The target is molybdenum cofactor guanylyltransferase from a Gammaproteobacteria bacterium.

Target sequence: MKPTEITGLILAGGRGTRIGGRDKGLVNLHGVPLVSHVADRIRPHVEGLLVSCNRNETSYAKLGFDTVIDHTADFAGPLAGIDASVERVHTPCVFCCPCDMPFIPDDVVPRLHAALTPGRDVVYVHDGERAQPLVCLIRTRAIRSIRPYLDGGGRSVLGWMDDIAAAELRWQNAAGNDGPFVNLNRPEDFMP

Starting binder: MSREELEEQYQMYLSRYQFALVGKKESQANPSYSPATKRRFRIHYESYIAYLERKLRRLAEALQ

The two are predicted to dock like this:
């Protein structure tokens, strides 16, 4: 796998309503921000790394991140963060993931890259029970279709992916709170 | 990368490494965690600690 073909994009834009409005990417897991757990897992597989955020840019910069902000701010959501990244990406592919998946597998990027065959615009993870469309590898050219989708009233990531050549990569035994694609919102989400 | 930037990165990753060592130990010793939860943390931290050690080694070499 060639890191020079992929830019990583960590999606840190969210209200954090389940954690009192806190920025999820900056919540600590054992003293280290969630965004850093995720970033350090994927960094070996990408040419560069961007964090899409709506707030706390200085905090992310102090953690060593380049940030992307959605300057159009006319709607919230992960597609807006992906769309805002397009001017900063100079690789043919973008890997996306949420900032609150600290257990994301070491090999997720190379496996998605292998599954992104000619004629596909995006490959996203299916954990065996549900689609995880925010864990995906997108051809950069396909990002240009996000703005028309949003302007037409679309919101959902899978809805956007229905408009392009999408495929899913099924992960064995990855579903549920014990799986690697769990969103860690609060410490109690991990309690037995 | 300037020397000052390398030194800042080294301290930042050293802090992450020290916290990861503690996090691994605490996750394995927590009596409230199920065996499955302990295994998930063990897998995560073994990989993360190995990455952090490689990163620190490369930064230390660049500072020579």
């Amino acid at each position: 796998m060639k890191p020079t073909e992929i830019t990583g994009l960590i999606l840190a834009g969210g209200r954090g309503t389940r954690i009192g409005g806190r920025d999820k990417g900056l919540v600590n897991l054992h003293g280290v921000p969630l965004v850093s757990h995720v970033a350090d897992r994927i960094r070996p597989h990408v040419e560069g790394l961007l964090v899409s955020c709506n707030r706390n840019e200085t905090s992310y910069a102090k953690l060593g991140f380049d940030t992307v902000i959605d300057h159009t701010a006319d709607f919230a959501g992960p597609l807006a963060g992906i769309d805002a990244s397009v001017e900063r990406v100079h690789t043919p592919c973008v890997f996306c993931c949420p900032c609150d998946m600290p257990f994301i597998p070491d090999d997720v990027v190379p496996r998605l890259h292998a599954a992104l065959t000619p004629g596909r615009d995006v490959v996203y993870v299916h954990d065996g029970e549900r689609a995880q469309p925010l864990v995906c590898l997108i051809r950069t050219r396909a990002i240009r279709s996000i703005r028309p989708y949003l302007d037409g009233g679309g919101r959902s990531v899978l809805g956007w992916m229905d408009d392009i050549a999408a495929a899913e990569l099924r992960w064995q035994n990855a579903a549920g709170n014990d799986g690697p694609f769990v969103n860690l919102n609060r410490p109690e989400d991990f309690m037995p | 990368m300037s020397r000052e930037e390398l030194e800042e990165q080294y301290q930042m990753y050293l802090s992450r490494y020290q916290f990861a060592l503690v996090g691994k130990k605490e996750s394995q010793a927590n009596p409230s965690y199920s065996p499955a939860t302990k295994r998930r943390f063990r897998i995560h931290y073994e990989s993360y600690i190995a990455y952090l050690e490689r990163k620190l080694r490369r930064l230390a070499e660049a500072l020579q």

All structures and outcomes here are computed predictions, not laboratory measurements.

I'd call S47D a predicted loser for binding the target. The binder's S47, on its second helix, hydrogen-bonds to the target's D106. Aspartate gains a salt bridge with the target's R41 but puts a negative charge beside D106, and that repulsion probably outweighs the gain. The starting binder remains the running best.

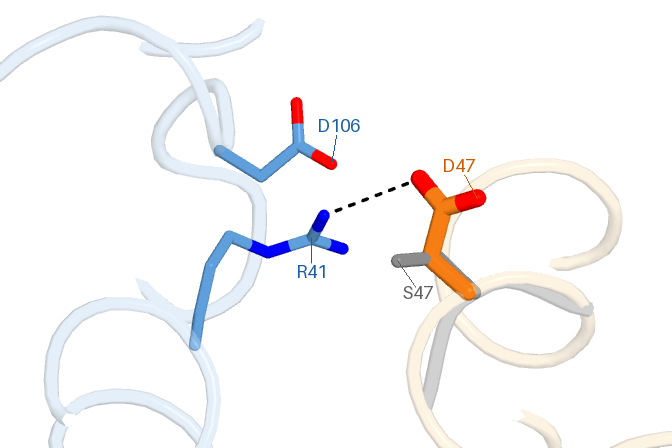
S47D beside the target's R41 and D106, with the old side chain in gray, the new one in orange and target residues in blue. These views use one predicted model apiece and draw its polar contacts as dashes; some don't hold up in repeat predictions, and the text doesn't count them.

Once F19L is in the sequence, predicted affinity is far lower. From the binder's first helix, F19 lies against the target's loop residues G31 and V32. Leucine keeps only V32, suggesting that this position needs enough reach to cover G31 too. Phenylalanine stays.

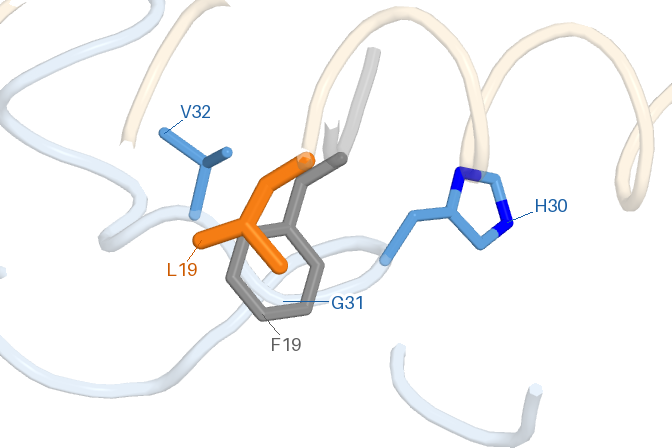
F19L with the target's H30, G31 and V32.

If this binder is edited by F19K+A36R+T37K, it is expected to bind more strongly. K19 covers both G31 and V32 on the target and adds a hydrogen bond to the G31 backbone. On the second helix, A36 and T37 hardly reach the target. Now R36 rests against the target's D178, while K37 forms a salt bridge with its D189, despite the positive R186 nearby. Long, basic side chains plausibly suit these acidic loop residues, though no single swap can take the credit. This variant becomes the running best.

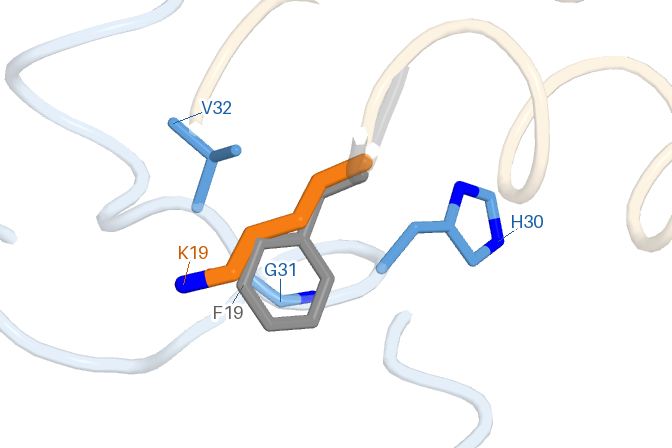
F19K with the target's H30, G31 and V32.

With Y51L in place, the binder is predicted to outbind the running best. Y51, on the second helix, touches the target's D40 and P44, whereas leucine keeps only D40. A compact, nonpolar side chain may fit this target helix more comfortably, but the contacts alone don't explain the gain. L51 is carried forward.

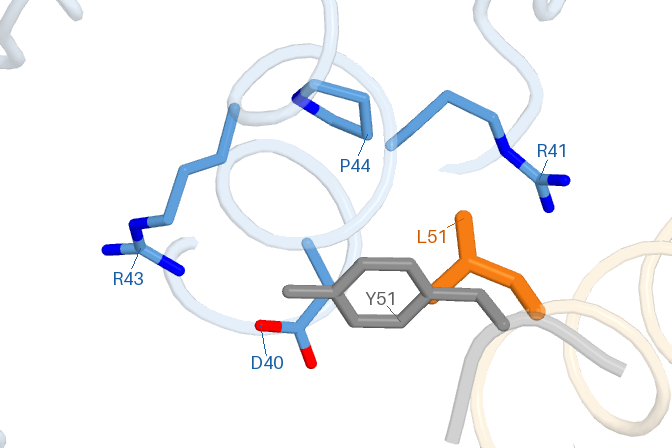
Y51L with the target's D40, R41, R43 and P44.

The E26F variant's modelled binding parallels the running best. E26, on the first helix, only grazes the target's H30 and P192, and phenylalanine settles against H30. A few contacts appear elsewhere, but the binder's K19 loses its hydrogen bond to the target's G31. The changes may cancel, and E26 stays.

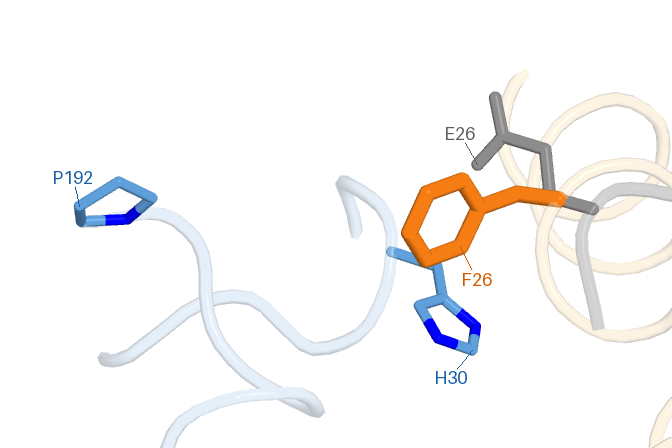
E26F with the target's H30 and P192.

I'd call Y33L a predicted winner for binding the target. By now Y33, in the loop between the binder's helices, merely brushes the target's H30, E188, D189 and M191, and leucine makes no lasting contact. The benefit may be indirect: the binder's K37 leaves D189 for a salt bridge with the target's D178 and a hydrogen bond to its N177 backbone. L33 joins the running best.

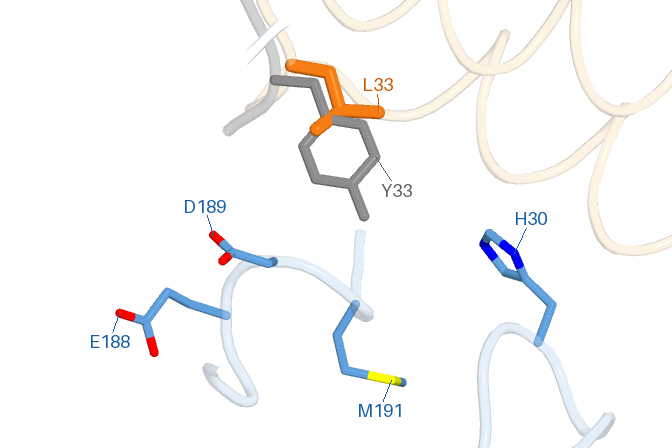
Y33L with the target's H30, E188, D189 and M191.

Once K37H+R40N+H44M is in the sequence, expected affinity drops sharply, and the binder can't be placed reliably on the target. In the running best, K37 holds the target's N177 and D178. The binder's R40 lies across F103, G179 and P180 and hydrogen-bonds to the D178 backbone, while its H44 hydrogen-bonds to the target's H37, R41 and P102 backbone. Disturbing so much of the second helix's grip is the likely problem, though the blame can't be divided. The swaps are dropped.

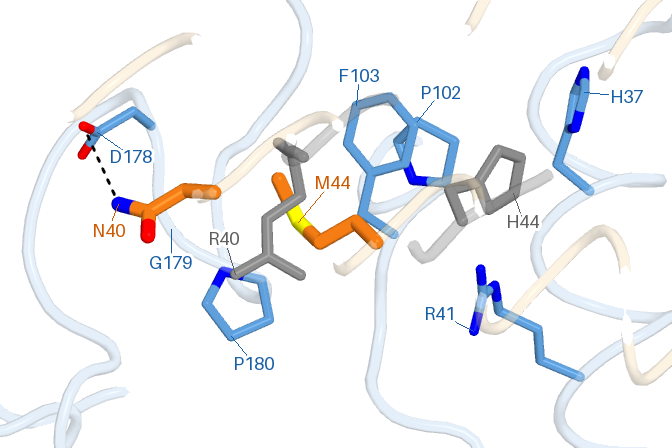
H44M and R40N with the target's H37, R41, P102, F103, D178, G179 and P180.

If this binder is edited by R40F, it is predicted to bind less strongly. Phenylalanine keeps the target's F103 and G179 and touches D178, but it loses P180 and cannot replace arginine's hydrogen bond to the D178 backbone. The binder's H44 also loses its bonds to the target's H37 and P102. The site seems to need a polar tip as well as a packing surface, so R40 stays.

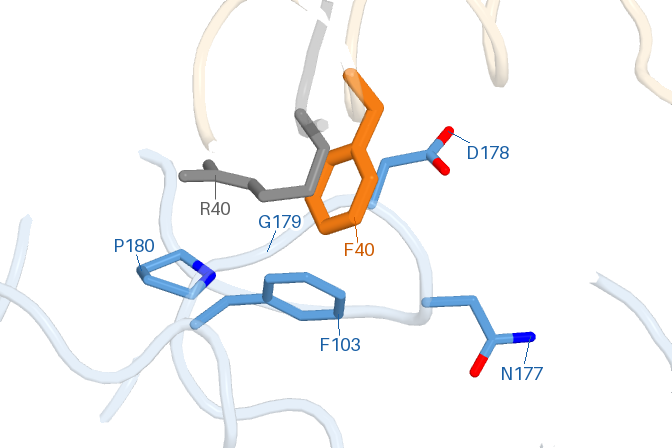
R40F with the target's F103, N177, D178, G179 and P180.

With L51Q in place, the modelled binder appears to underperform the running best. L51 now nestles against the target's D40 and R41, which glutamine only skims, and the binder's S47 loses the hydrogen bond it has been making to R41. Although these target residues are charged, a snug nonpolar neighbor seems to suit them better than a flexible polar one. Leucine is kept.

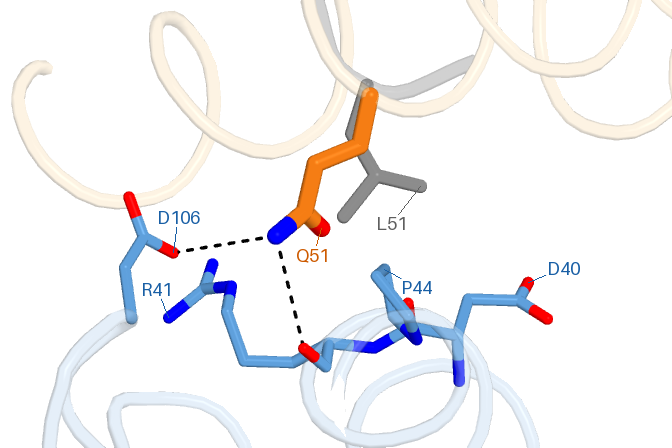
L51Q with the target's D40, R41, P44 and D106.

The Y48A variant's predicted binding falls far below the running best. From the second helix, Y48 presses against the target's H37 and D40 and hydrogen-bonds to D40. Alanine has neither the ring nor the hydroxyl, and it loses hold of the target. Tyrosine looks like an anchor here, and it stays.

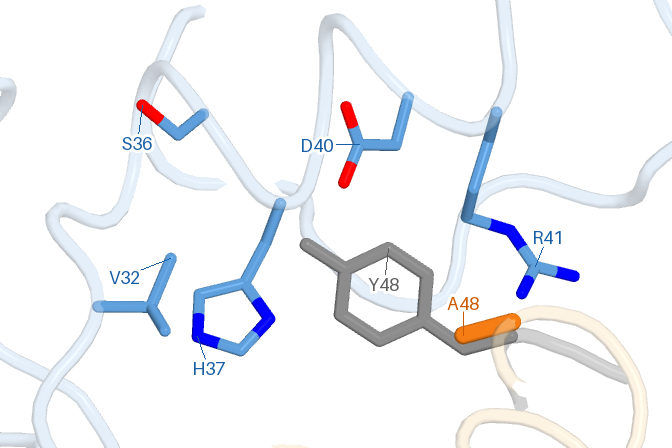
Y48A with the target's V32, S36, H37, D40 and R41.

I'd call M12I neutral for predicted binding. M12, on the first helix, has only a glancing contact with the target's L63, and isoleucine has no persistent one. There is probably little to lose at this edge of the interface. The running best keeps M12.

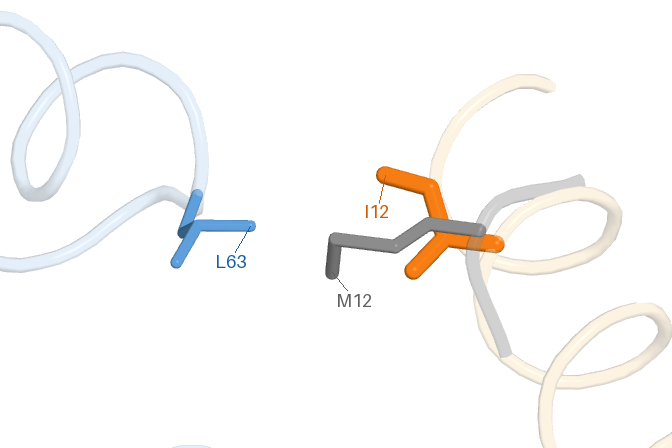
M12I with the target's L63.

Once N30D+K37Y+L52K is in the sequence, computed affinity is much lower. In the binder's loop, D30 gives up N30's faint contact with the target's M191. Y37 keeps the hydrogen bond to the target's N177 backbone and leans on D178 and F190, but it loses lysine's salt bridge to D178. K52 turns leucine's marginal contact with the target's D40 into a salt bridge, while the neighboring L51 slips off D40. Losing the charge at position 37 is one plausible cause, but the swaps aren't separated. None is kept.

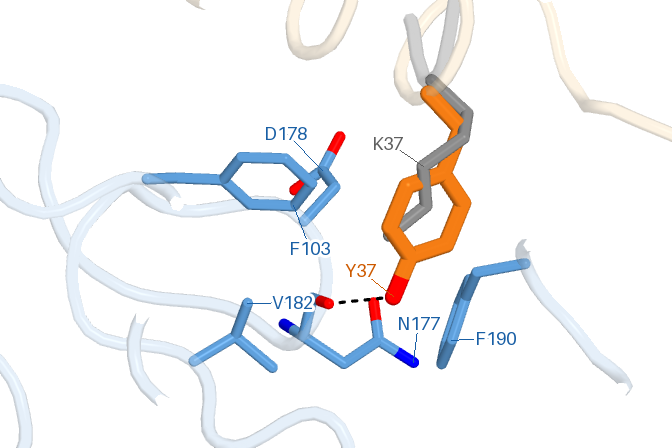
K37Y with the target's F103, N177, D178, V182 and F190.

If this binder is edited by Y13R+H44F+L51F, it is expected to bind far less strongly. R13 forms a salt bridge with the target's D40, which Y13 scarcely reaches, and F51 adds the target's D106 to leucine's contacts. F44, however, trades histidine's hydrogen bonds for packing against the target's L29, H30, F103 and F190. The whole binder shifts, and its K19 leaves the target's G31 and V32. The new contacts apparently can't repay that rearrangement, whichever swap drives it. The running best is unchanged.

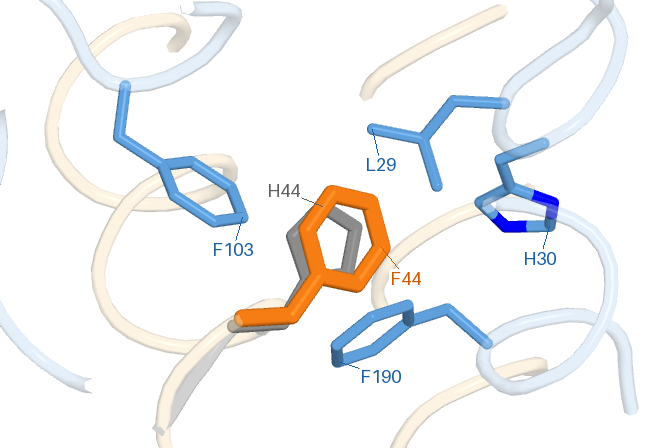
H44F with the target's L29, H30, F103 and F190, shown with the old binder laid onto the new pose.

With G23N in place, the binder is predicted to trail the running best by a wide margin. G23, on the first helix, sits just within reach of the target's H30. Asparagine touches H30 and hydrogen-bonds to its backbone, but the binder's K19 stops packing against the target's G31 and V32, and K37 loses its bond to N177. Glycine's lack of a side chain may be what lets this helix lie close, and it stays.

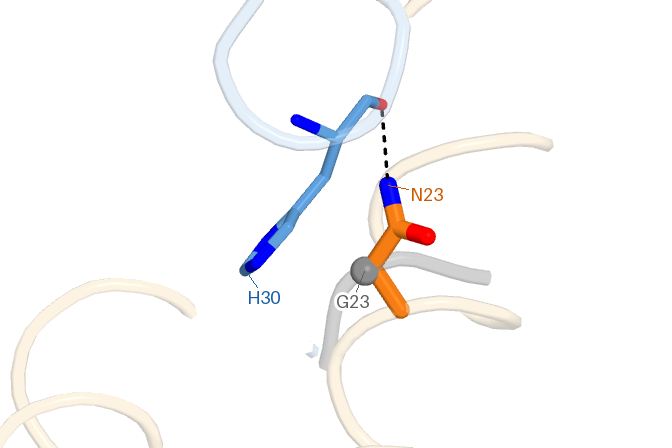
G23N with the target's H30.

The G23D+R40K+F41T variant's predicted binding lags far behind the running best, and no dependable bound position emerges. Aspartate adds bulk and charge beside the target's H30. Lysine lacks the broad, flat tip that the binder's R40 brings to the loops around F103 and D178. Threonine removes the ring that F41 sets against the target's L29, H30 and F103. Any of these could contribute, and all are discarded.

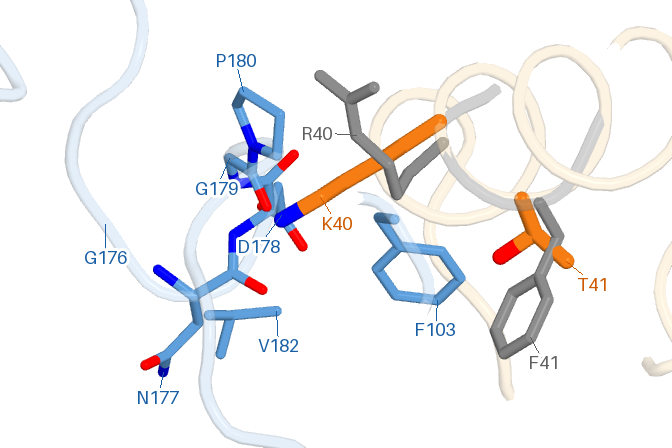
R40K and F41T with the target's F103, G176, N177, D178, G179, P180 and V182, shown with the variant laid onto the earlier design's pose.

The overall best carries F19K+Y33L+A36R+T37K+Y51L. It is predicted to bind far better than the starting binder, with a confidently modelled interface.

Final binder: MSREELEEQYQMYLSRYQKALVGKKESQANPSLSPRKKRRFRIHYESYIALLERKLRRLAEALQ

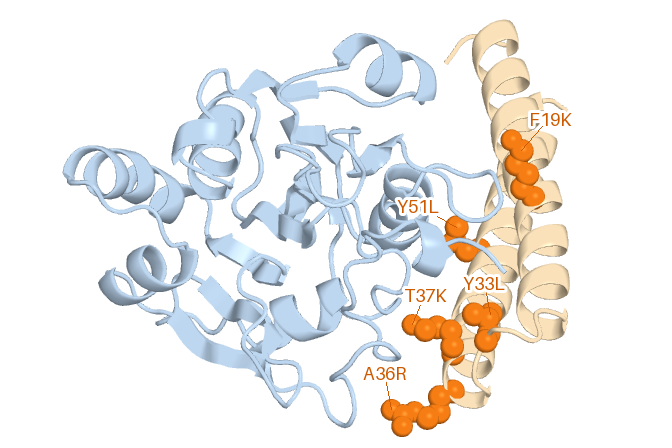
The whole final complex, with the target in pale blue, the binder in pale orange and side chains that differ from the start as orange spheres.

The predictions favor a binder whose second helix carries most of the interface. Against the target's helix, they favor tyrosine at binder position 48 for H37 and D40, and a compact, nonpolar leucine at 51 for D40 and R41. The binder's H44 and S47 supply hydrogen bonds nearby, while its F41 and Y45 cover the target's H30 region, although F41 and H44 are only ever swapped in combinations and Y45 not at all.

For the target's N177 to P180 loop, the favored design offers long, basic side chains: R36 and K37 pair with D178, and R40 combines packing with a backbone hydrogen bond. On the binder's first helix, R16 pairs with the target's D40, and position 19 seems to need the reach to cover both G31 and V32. In the binder's loop, leucine is preferred to tyrosine at 33.

The predictions argue against an acid at binder position 47 beside the target's D106, a short side chain at 48, phenylalanine at 40, glutamine at 51 and added bulk at 23. A new contact with this target seems to be worth little when it displaces the ones already holding the binder in place.